# Nanobody swaps against electron transfer flavoprotein regulatory factor 1

The surface covered by this nanobody (VHH) consisted of helices and a short loop on electron transfer flavoprotein regulatory factor 1 from Stramenopiles, and it mixed aromatic, aliphatic and charged side chains. All structures and outcomes here were computed, and no affinity was measured.

Target sequence: MHPLVRDLYKRLLTVGKEYPQGLDWVKSKAKPWIMQNAALTDEVDIKKKVAEGRFWVREMQSVIKLKKYRTLKKRYY

Starting nanobody: QVQLVESGGGLVQAGGSLRLSCAASGFTISSGSTYWYRQAPGKEREWVAAILRFGGDPRYADSVKGRFTISRDNAKNTVYLQMNSLKPEDTAVYYCNVRRVGSSGLEVSYWGQGTQVTVSA

The predicted pose of the binder on its target:
């Protein structure tokens, strides 16, 4: 497995632990995508797929941040 | 040619409803994540709602949660924002923004020209 793909999968799992839909949901969406990357051999194609995956990680992180903000807001009411 | 066109804005009384459309041409709207933003005069643009390509539940700003619903119709290549129980504070120009990773592997961001929503007291 390409080092960048391994790093991305670790990030997806880390984000998935805090994601509102839960880790199992995140795994179900990520596994087919990661398996596509694992089959790729062309370095440019791998980097393009990793860039797409990193974009999705950033979007998932923003969902988690919004959830944490709303939790803090409720405590202050 | 890539284009996003918002429509469905207008003047409505408080408590009323509007449905905004963000129609895409030149790319498949489901290939990216769609965000709605709004900007009132003299204020910074603020995020309103999102429907993400990766999936999951749609997301909303606290100020609109429970009143606004974002949805996507892939057959029409269009994202909608249903706005119910409108308040004068919702008055703004509404923009759709689509973010995706293009075939080059680079992130691209598309914006529409905006549609005016005016909510009278």
């Amino acid at each position: 497995m390409h080092p960048l793909v391994r790093d991305l999968y670790k990030r997806l799992l880390t984000v998935g632990k805090e994601y509102p839909q839960g880790l199992d949901w995140v795994k179900s969406k990520a596994k087919p995508w990661i398996m596509q990357n694992a089959a790729l051999t062309d370095e440019v194609d791998i980097k393009k797929k990793v860039a797409e995956g990193r974009f999705w990680v950033r979007e998932m992180q923003s969902v988690i941040k919004l959830k944490k903000y709303r939790t803090l807001k409720k405590r202050y009411y | 040619q890539v284009q996003l066109v918002e429509s469905g804005g207008g003047l409505v009384q408080a408590g009323g409803s509007l449905r905004l459309s963000c129609a895409a041409s030149g790319f498949t709207i489901s290939s990216g994540s769609t965000y709605w933003y709004r900007q009132a005069p003299g204020k910074e643009r603020e995020w309103v709602a999102a429907i993400l390509r990766f999936g999951g539940d749609p997301r909303y700003a606290d100020s609109v949660k429970g009143r606004f619903t974002i949805s996507r119709d892939n057959a029409k290549n269009t994202v909608y924002l249903q706005m119910n129980s409108l308040k004068p504070e919702d008055t703004a120009v509404y923009y759709c923004n689509v973010r995706r990773v293009g075939s080059s592997g680079l992130e691209v961001s598309y914006w529409g020209q905006g549609t005016q929503v005016t909510v009278s007291a």

Numbering runs sequentially along each chain, without an antibody scheme. Each mutant was built on and compared with the incumbent, the best design so far.

## 1. S33→R

S33 sat in CDR1 of the starting binder, which had no dependable pose and thus no assignable contacts. With S33→R, the design ranked worse. Its placement remained uncertain, leaving no structural explanation.

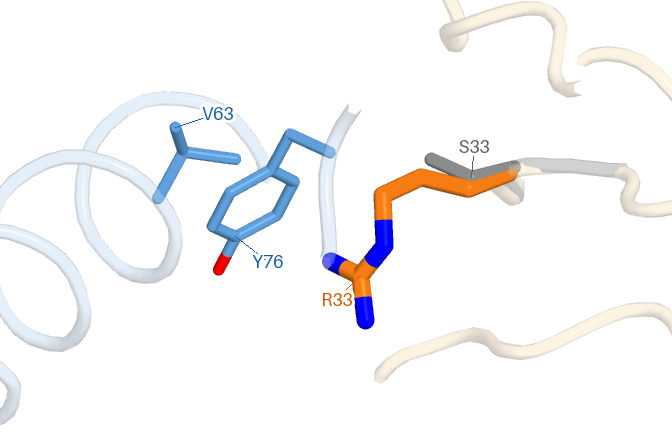
S33→R with target V63 and Y76, the old binder overlaid on the new pose (old side chain gray, new orange, target blue). Only one of the repeated predictions is pictured each time, with dashes for its possible hydrogen bonds; the text follows the consensus of the predictions, so the two can differ.

## 2. G56→T

G56→T added a side chain in CDR2, where the glycine's partners were likewise unknown. The mutant underperformed in silico. It too lacked a reliable pose, and the start remained the incumbent.

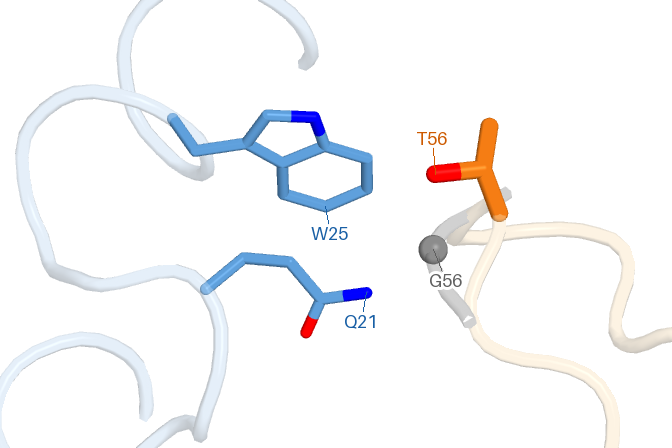
G56→T with target Q21 and W25.

## 3. S31→D + R53→A + D57→I

These swaps changed S31 in CDR1 and R53 and D57 in CDR2, none with established contacts. Predicted binding was far stronger, and all three were carried forward.

A well-defined pose emerged. Binder I57 packed against target Q21 and W25, A53 grazed target W56 and E59, and D31 found no steady partner. Removing the bulky arginine may have let CDR2 settle, but no swap could be credited individually.

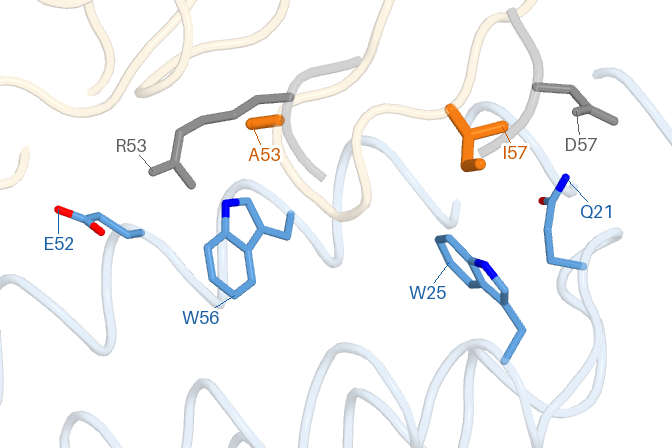
R53→A and D57→I with target Q21, W25, E52 and W56.

## 4. R59→F

Binder R59, in CDR2, hydrogen-bonded to target Q21 and lay against V63. R59→F ranked better and became the incumbent.

The ring kept the V63 contact without the hydrogen bond, and binder L52 gained packing on target E59. In this background, a nonpolar face probably suited the valine.

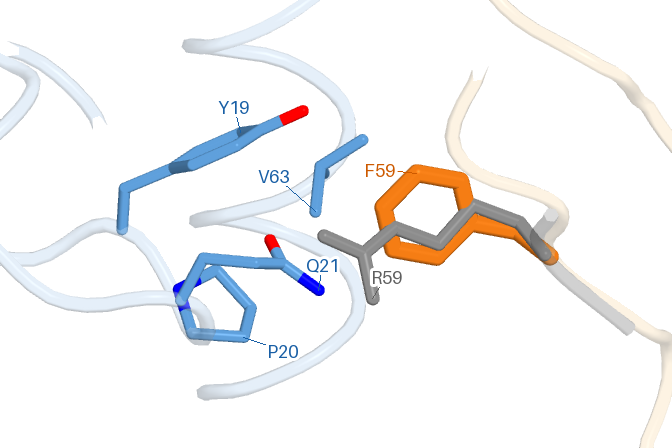
R59→F with target Y19, P20, Q21 and V63.

## 5. L52→Y

L52→Y enlarged the CDR2 residue resting on target E59. The swap was expected to hurt badly.

The tyrosine reached target E59, S62, V63 and L66, but the pose shifted. Binder A53 gained target W56, and binder F54 gained Y19 while losing A30. Binder Y35 lost its hydrogen bond to target E59, and binder W47 left L66. The added bulk seemingly displaced more useful contacts than it made.

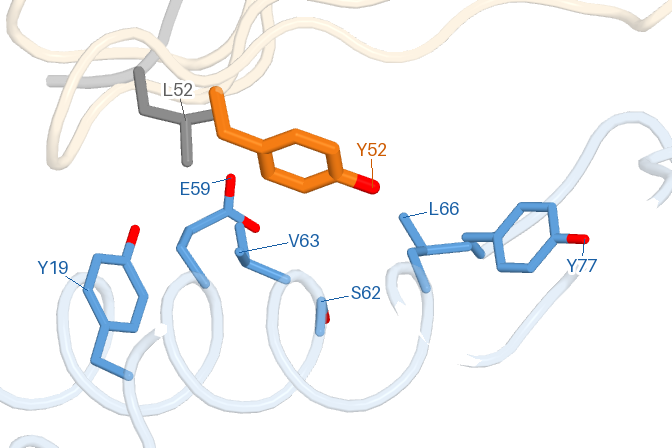
L52→Y with target E59, S62, V63 and L66.

## 6. L52→Y + I57→D + F59→R

In the incumbent, binder L52 touched target E59, I57 touched Q21 and W25, and F59 touched V63. Changing all three gave weaker predicted binding.

Y52 packed on target E59 and V63, D57 hydrogen-bonded to Q21, and R59 lay on P20. Binder F54 again lost A30. The penalty was milder than for L52→Y alone, suggesting that the other swaps partly compensated.

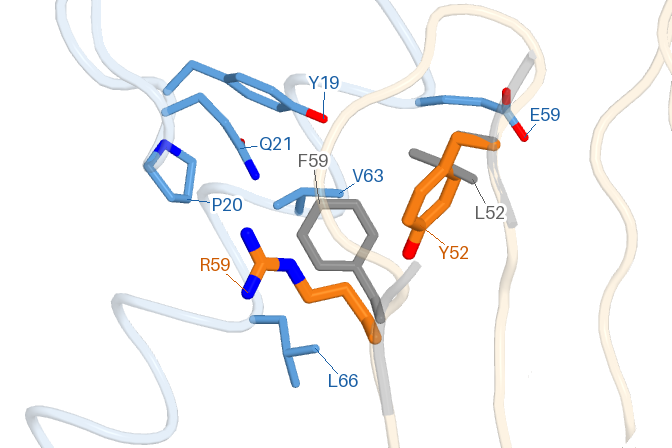
L52→Y and F59→R with target P20, Q21, E59 and V63.

## 7. I57→D

I57→D alone replaced the isoleucine lying against target Q21 and W25. This mutant ranked far worse.

The aspartate bonded to and packed on Q21 but missed W25. Binder F54 lost A30, and target R70 exchanged its bonds to binder Y60 and D62 for a salt bridge with binder E46. Smaller packing gains elsewhere did not compensate. With F59 as its neighbor, the aspartate apparently could not preserve the fit.

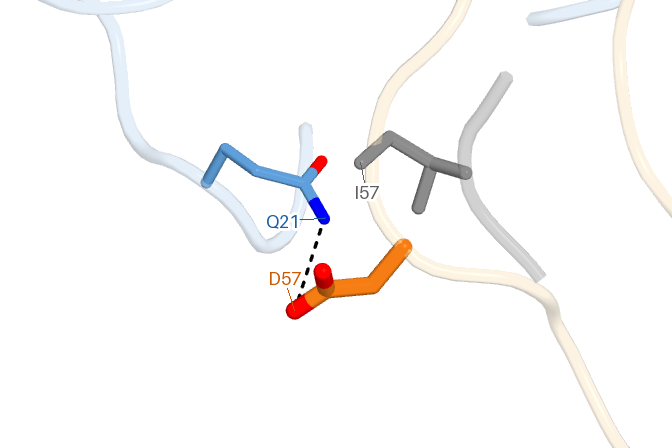
I57→D with target Q21, the old binder overlaid on the new pose.

## 8. A53→I + F54→T + G55→R

Binder F54 nestled among target L12, W25, V26, K29, A30, W56 and M60. Beside it, A53 brushed target W56 and E59, and G55 brushed W25 and K29. The triple swap underperformed heavily in silico.

No reliable pose survived. Threonine probably could not fill the ring's pocket, although crowding from either enlarged neighbor could also have contributed.

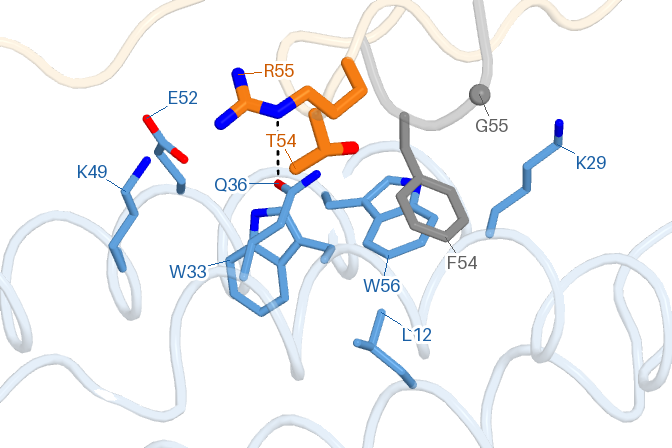
F54→T and G55→R with target L12, K29, W33 and W56.

## 9. F59→D

F59→D substituted a carboxylate for the binder ring on target V63. Predicted binding fell sharply, and the pose became uncertain. Aspartate likely lacked the reach and nonpolar surface with which phenylalanine or arginine could cover the valine.

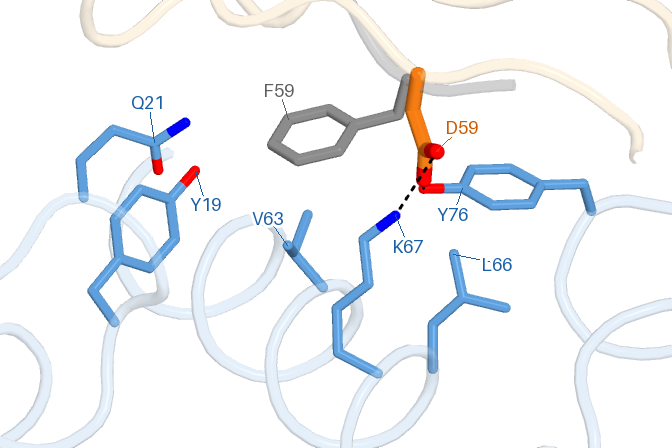
F59→D with target Y19, Q21, V63 and L66.

## 10. L52→V + F54→I + F59→Y

These swaps altered binder L52 on target E59, F54 in the pocket around W25, and F59 on V63. Though chemically conservative, together they ranked far worse.

The mutant could not be placed with confidence. Isoleucine may have underfilled the pocket, but its effect was not isolated.

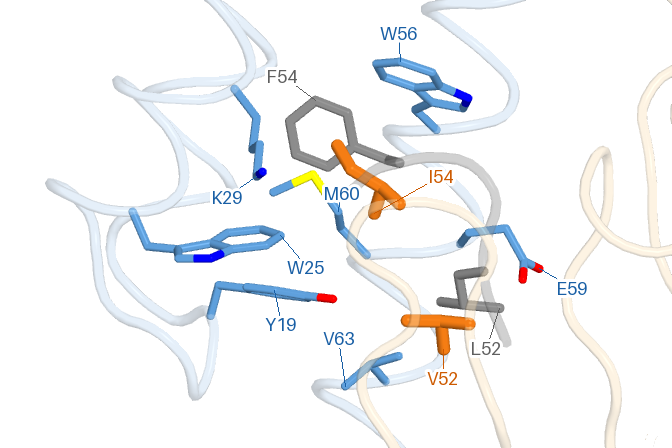
L52→V and F54→I with target W25, W56, E59 and M60.

## 11. Y35→K + I57→L + E107→P

Binder Y35 in CDR1 hydrogen-bonded to target E59, and I57 packed on Q21 and W25. E107 in CDR3 lay on target F55 and formed a salt bridge with R58. The combination was expected to hurt considerably.

K35 paired with target E59 and L57 kept the isoleucine's partners, but P107 only skimmed R58. Binder S33 traded its E59 hydrogen bond for packing, and binder Y60 and D62 released target R70. These polar losses plausibly outweighed the new salt bridge and binder L52's added packing on target M60 and V63.

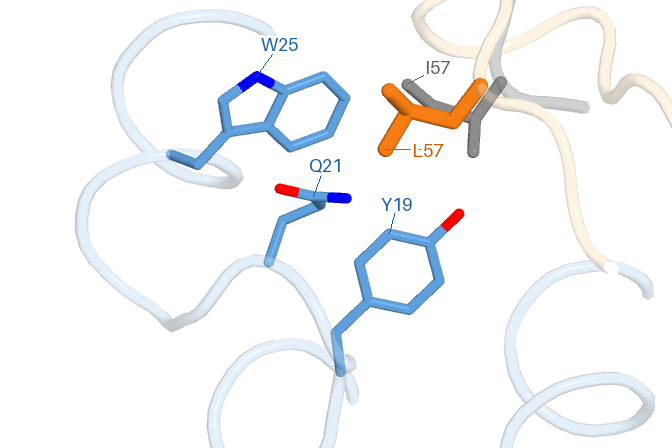
I57→L with target Y19, Q21 and W25.

## 12. L52→Y + I57→E + F59→R

The swapped CDR2 residues had covered target E59 (L52), Q21 and W25 (I57), and V63 (F59). Predicted binding came out much weaker.

Y52 touched target E59 and V63, and binder F54 again lost A30. E57 packed on Q21 without the hydrogen bond that aspartate had made. R59 kept V63 but approached target R70, so repulsion may have added to the cost.

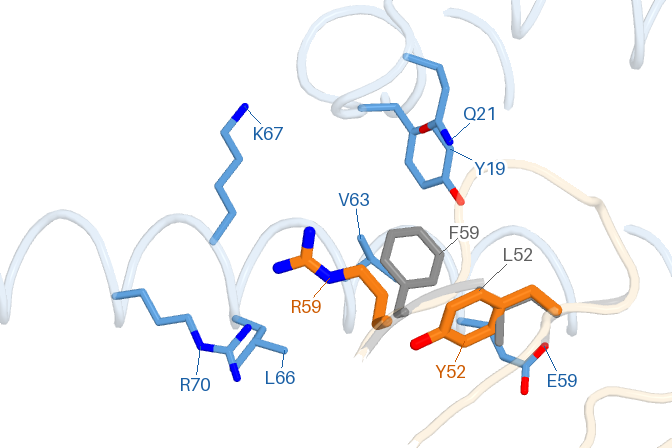
L52→Y and F59→R with target Q21, E59, V63 and R70.

## 13. S33→V + R99→H + G105→A

Binder S33 hydrogen-bonded to target E59. In CDR3, R99 rested on target F55 and G105 lightly touched A51. The mutant ranked far below the incumbent.

Its pose was unresolved. Valine had no hydroxyl to offer E59, one possible cause among the three swaps.

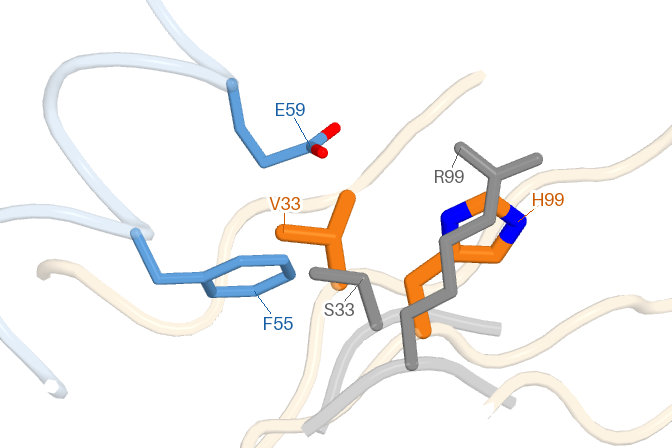
S33→V and R99→H with target F55 and E59.

## 14. L52→H + F59→V + E107→W

Binder L52 had packed on target E59, F59 on V63, and E107 on F55 while pairing with R58. In silico, the mutant underperformed by a wide margin.

No trustworthy pose remained. Giving up the salt bridge and reshaping CDR2 were both plausible causes.

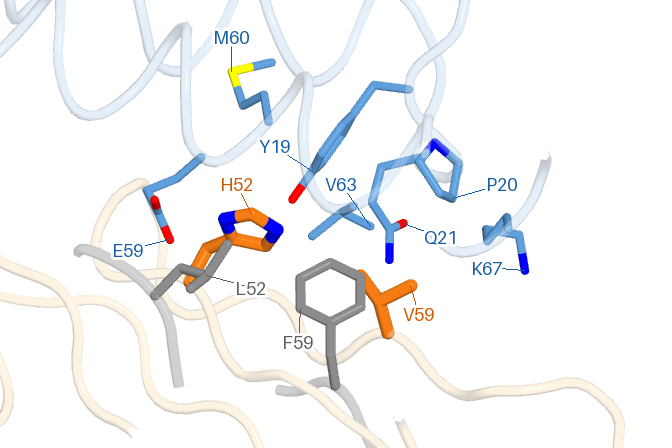
L52→H and F59→V with target E59, M60 and V63.

## 15. F54→L + R99→S + R100→P

Binder F54 filled the pocket around target W25 and W56, R99 packed on target F55, and R100 just reached that ring. The three swaps ranked far worse.

The pose was again indeterminate. Leucine may have fitted the pocket poorly, or the shorter serine and rigid proline may have disturbed CDR3.

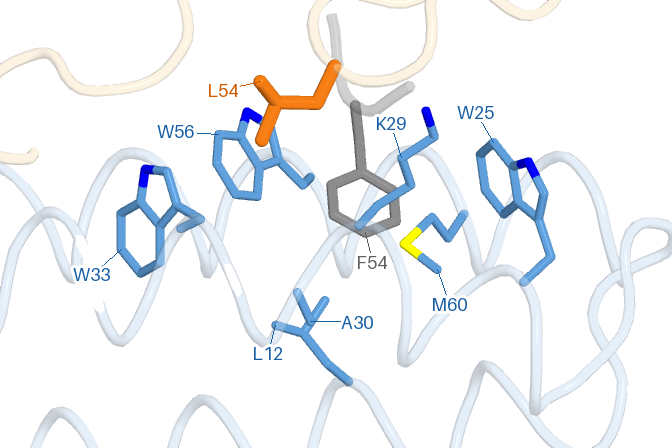
F54→L with target L12, W25, W56 and M60, the mutant overlaid on the incumbent's pose.

## 16. I57→D + P58→T + F59→R

Binder I57 lay on target Q21 and W25 and F59 on V63, while P58 between them had no steady contact. This mutant outperformed the incumbent in silico and replaced it.

D57 hydrogen-bonded to target Y19 and Q21 and packed on both and on W25. R59 covered P20 and V63. Binder L52 lost its packing on target E59, and binder S103 its backbone bond to K48. T58 made no steady contact, but removing proline may have freed the backbone to position its neighbors. That swap was never tested alone.

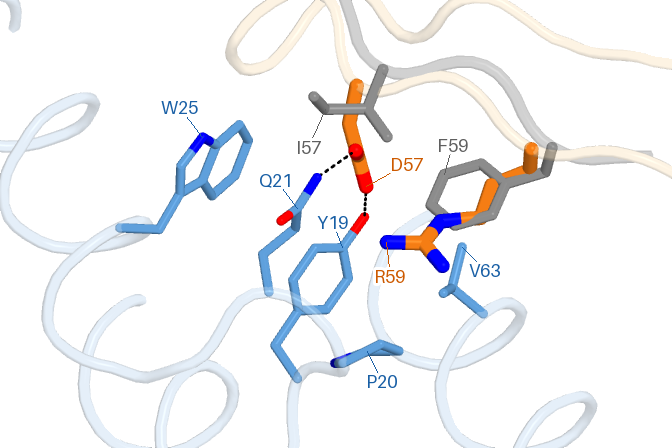
I57→D and F59→R with target Y19, P20, Q21, W25 and V63.

## What the predictions favored

Mutant 16 was the best overall, ranking far better than the start with a confidently modelled interface. Positions 57 and 59 had returned to their original residues, leaving S31→D + R53→A + P58→T as the net change.

Final nanobody: QVQLVESGGGLVQAGGSLRLSCAASGFTISDGSTYWYRQAPGKEREWVAAILAFGGDTRYADSVKGRFTISRDNAKNTVYLQMNSLKPEDTAVYYCNVRRVGSSGLEVSYWGQGTQVTVSA

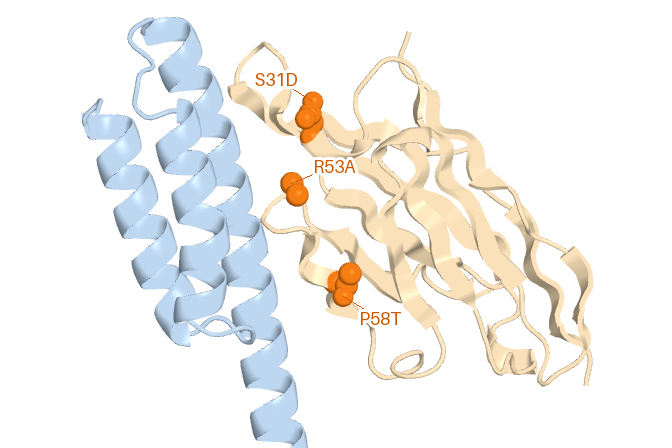
The final complex, with the target pale blue, the binder pale orange and side chains differing from the start as orange spheres.

The predictions favored phenylalanine at binder position 54, in the largely hydrophobic pocket around target W25, W56 and M60. Every replacement lost the pose, though always alongside other swaps. The hydroxyls of binder S33 and Y35 served target E59. CDR3 covered target F55 with R99, V101 and E107, whose carboxylate also paired with R58. In the framework, W47 packed on target L66, while the Y60 backbone and acidic D62 held target R70 despite the like charge of binder K65 nearby.

Binder positions 57 to 59 were best treated as a unit. Isoleucine and phenylalanine worked around proline, but aspartate, threonine and arginine ranked higher, and neither set should be assumed to transfer piecemeal. The modelled results argued against tyrosine at 52, aspartate at 59, aspartate at 57 alongside F59, and changes that loosened the hold on target E59 or R70.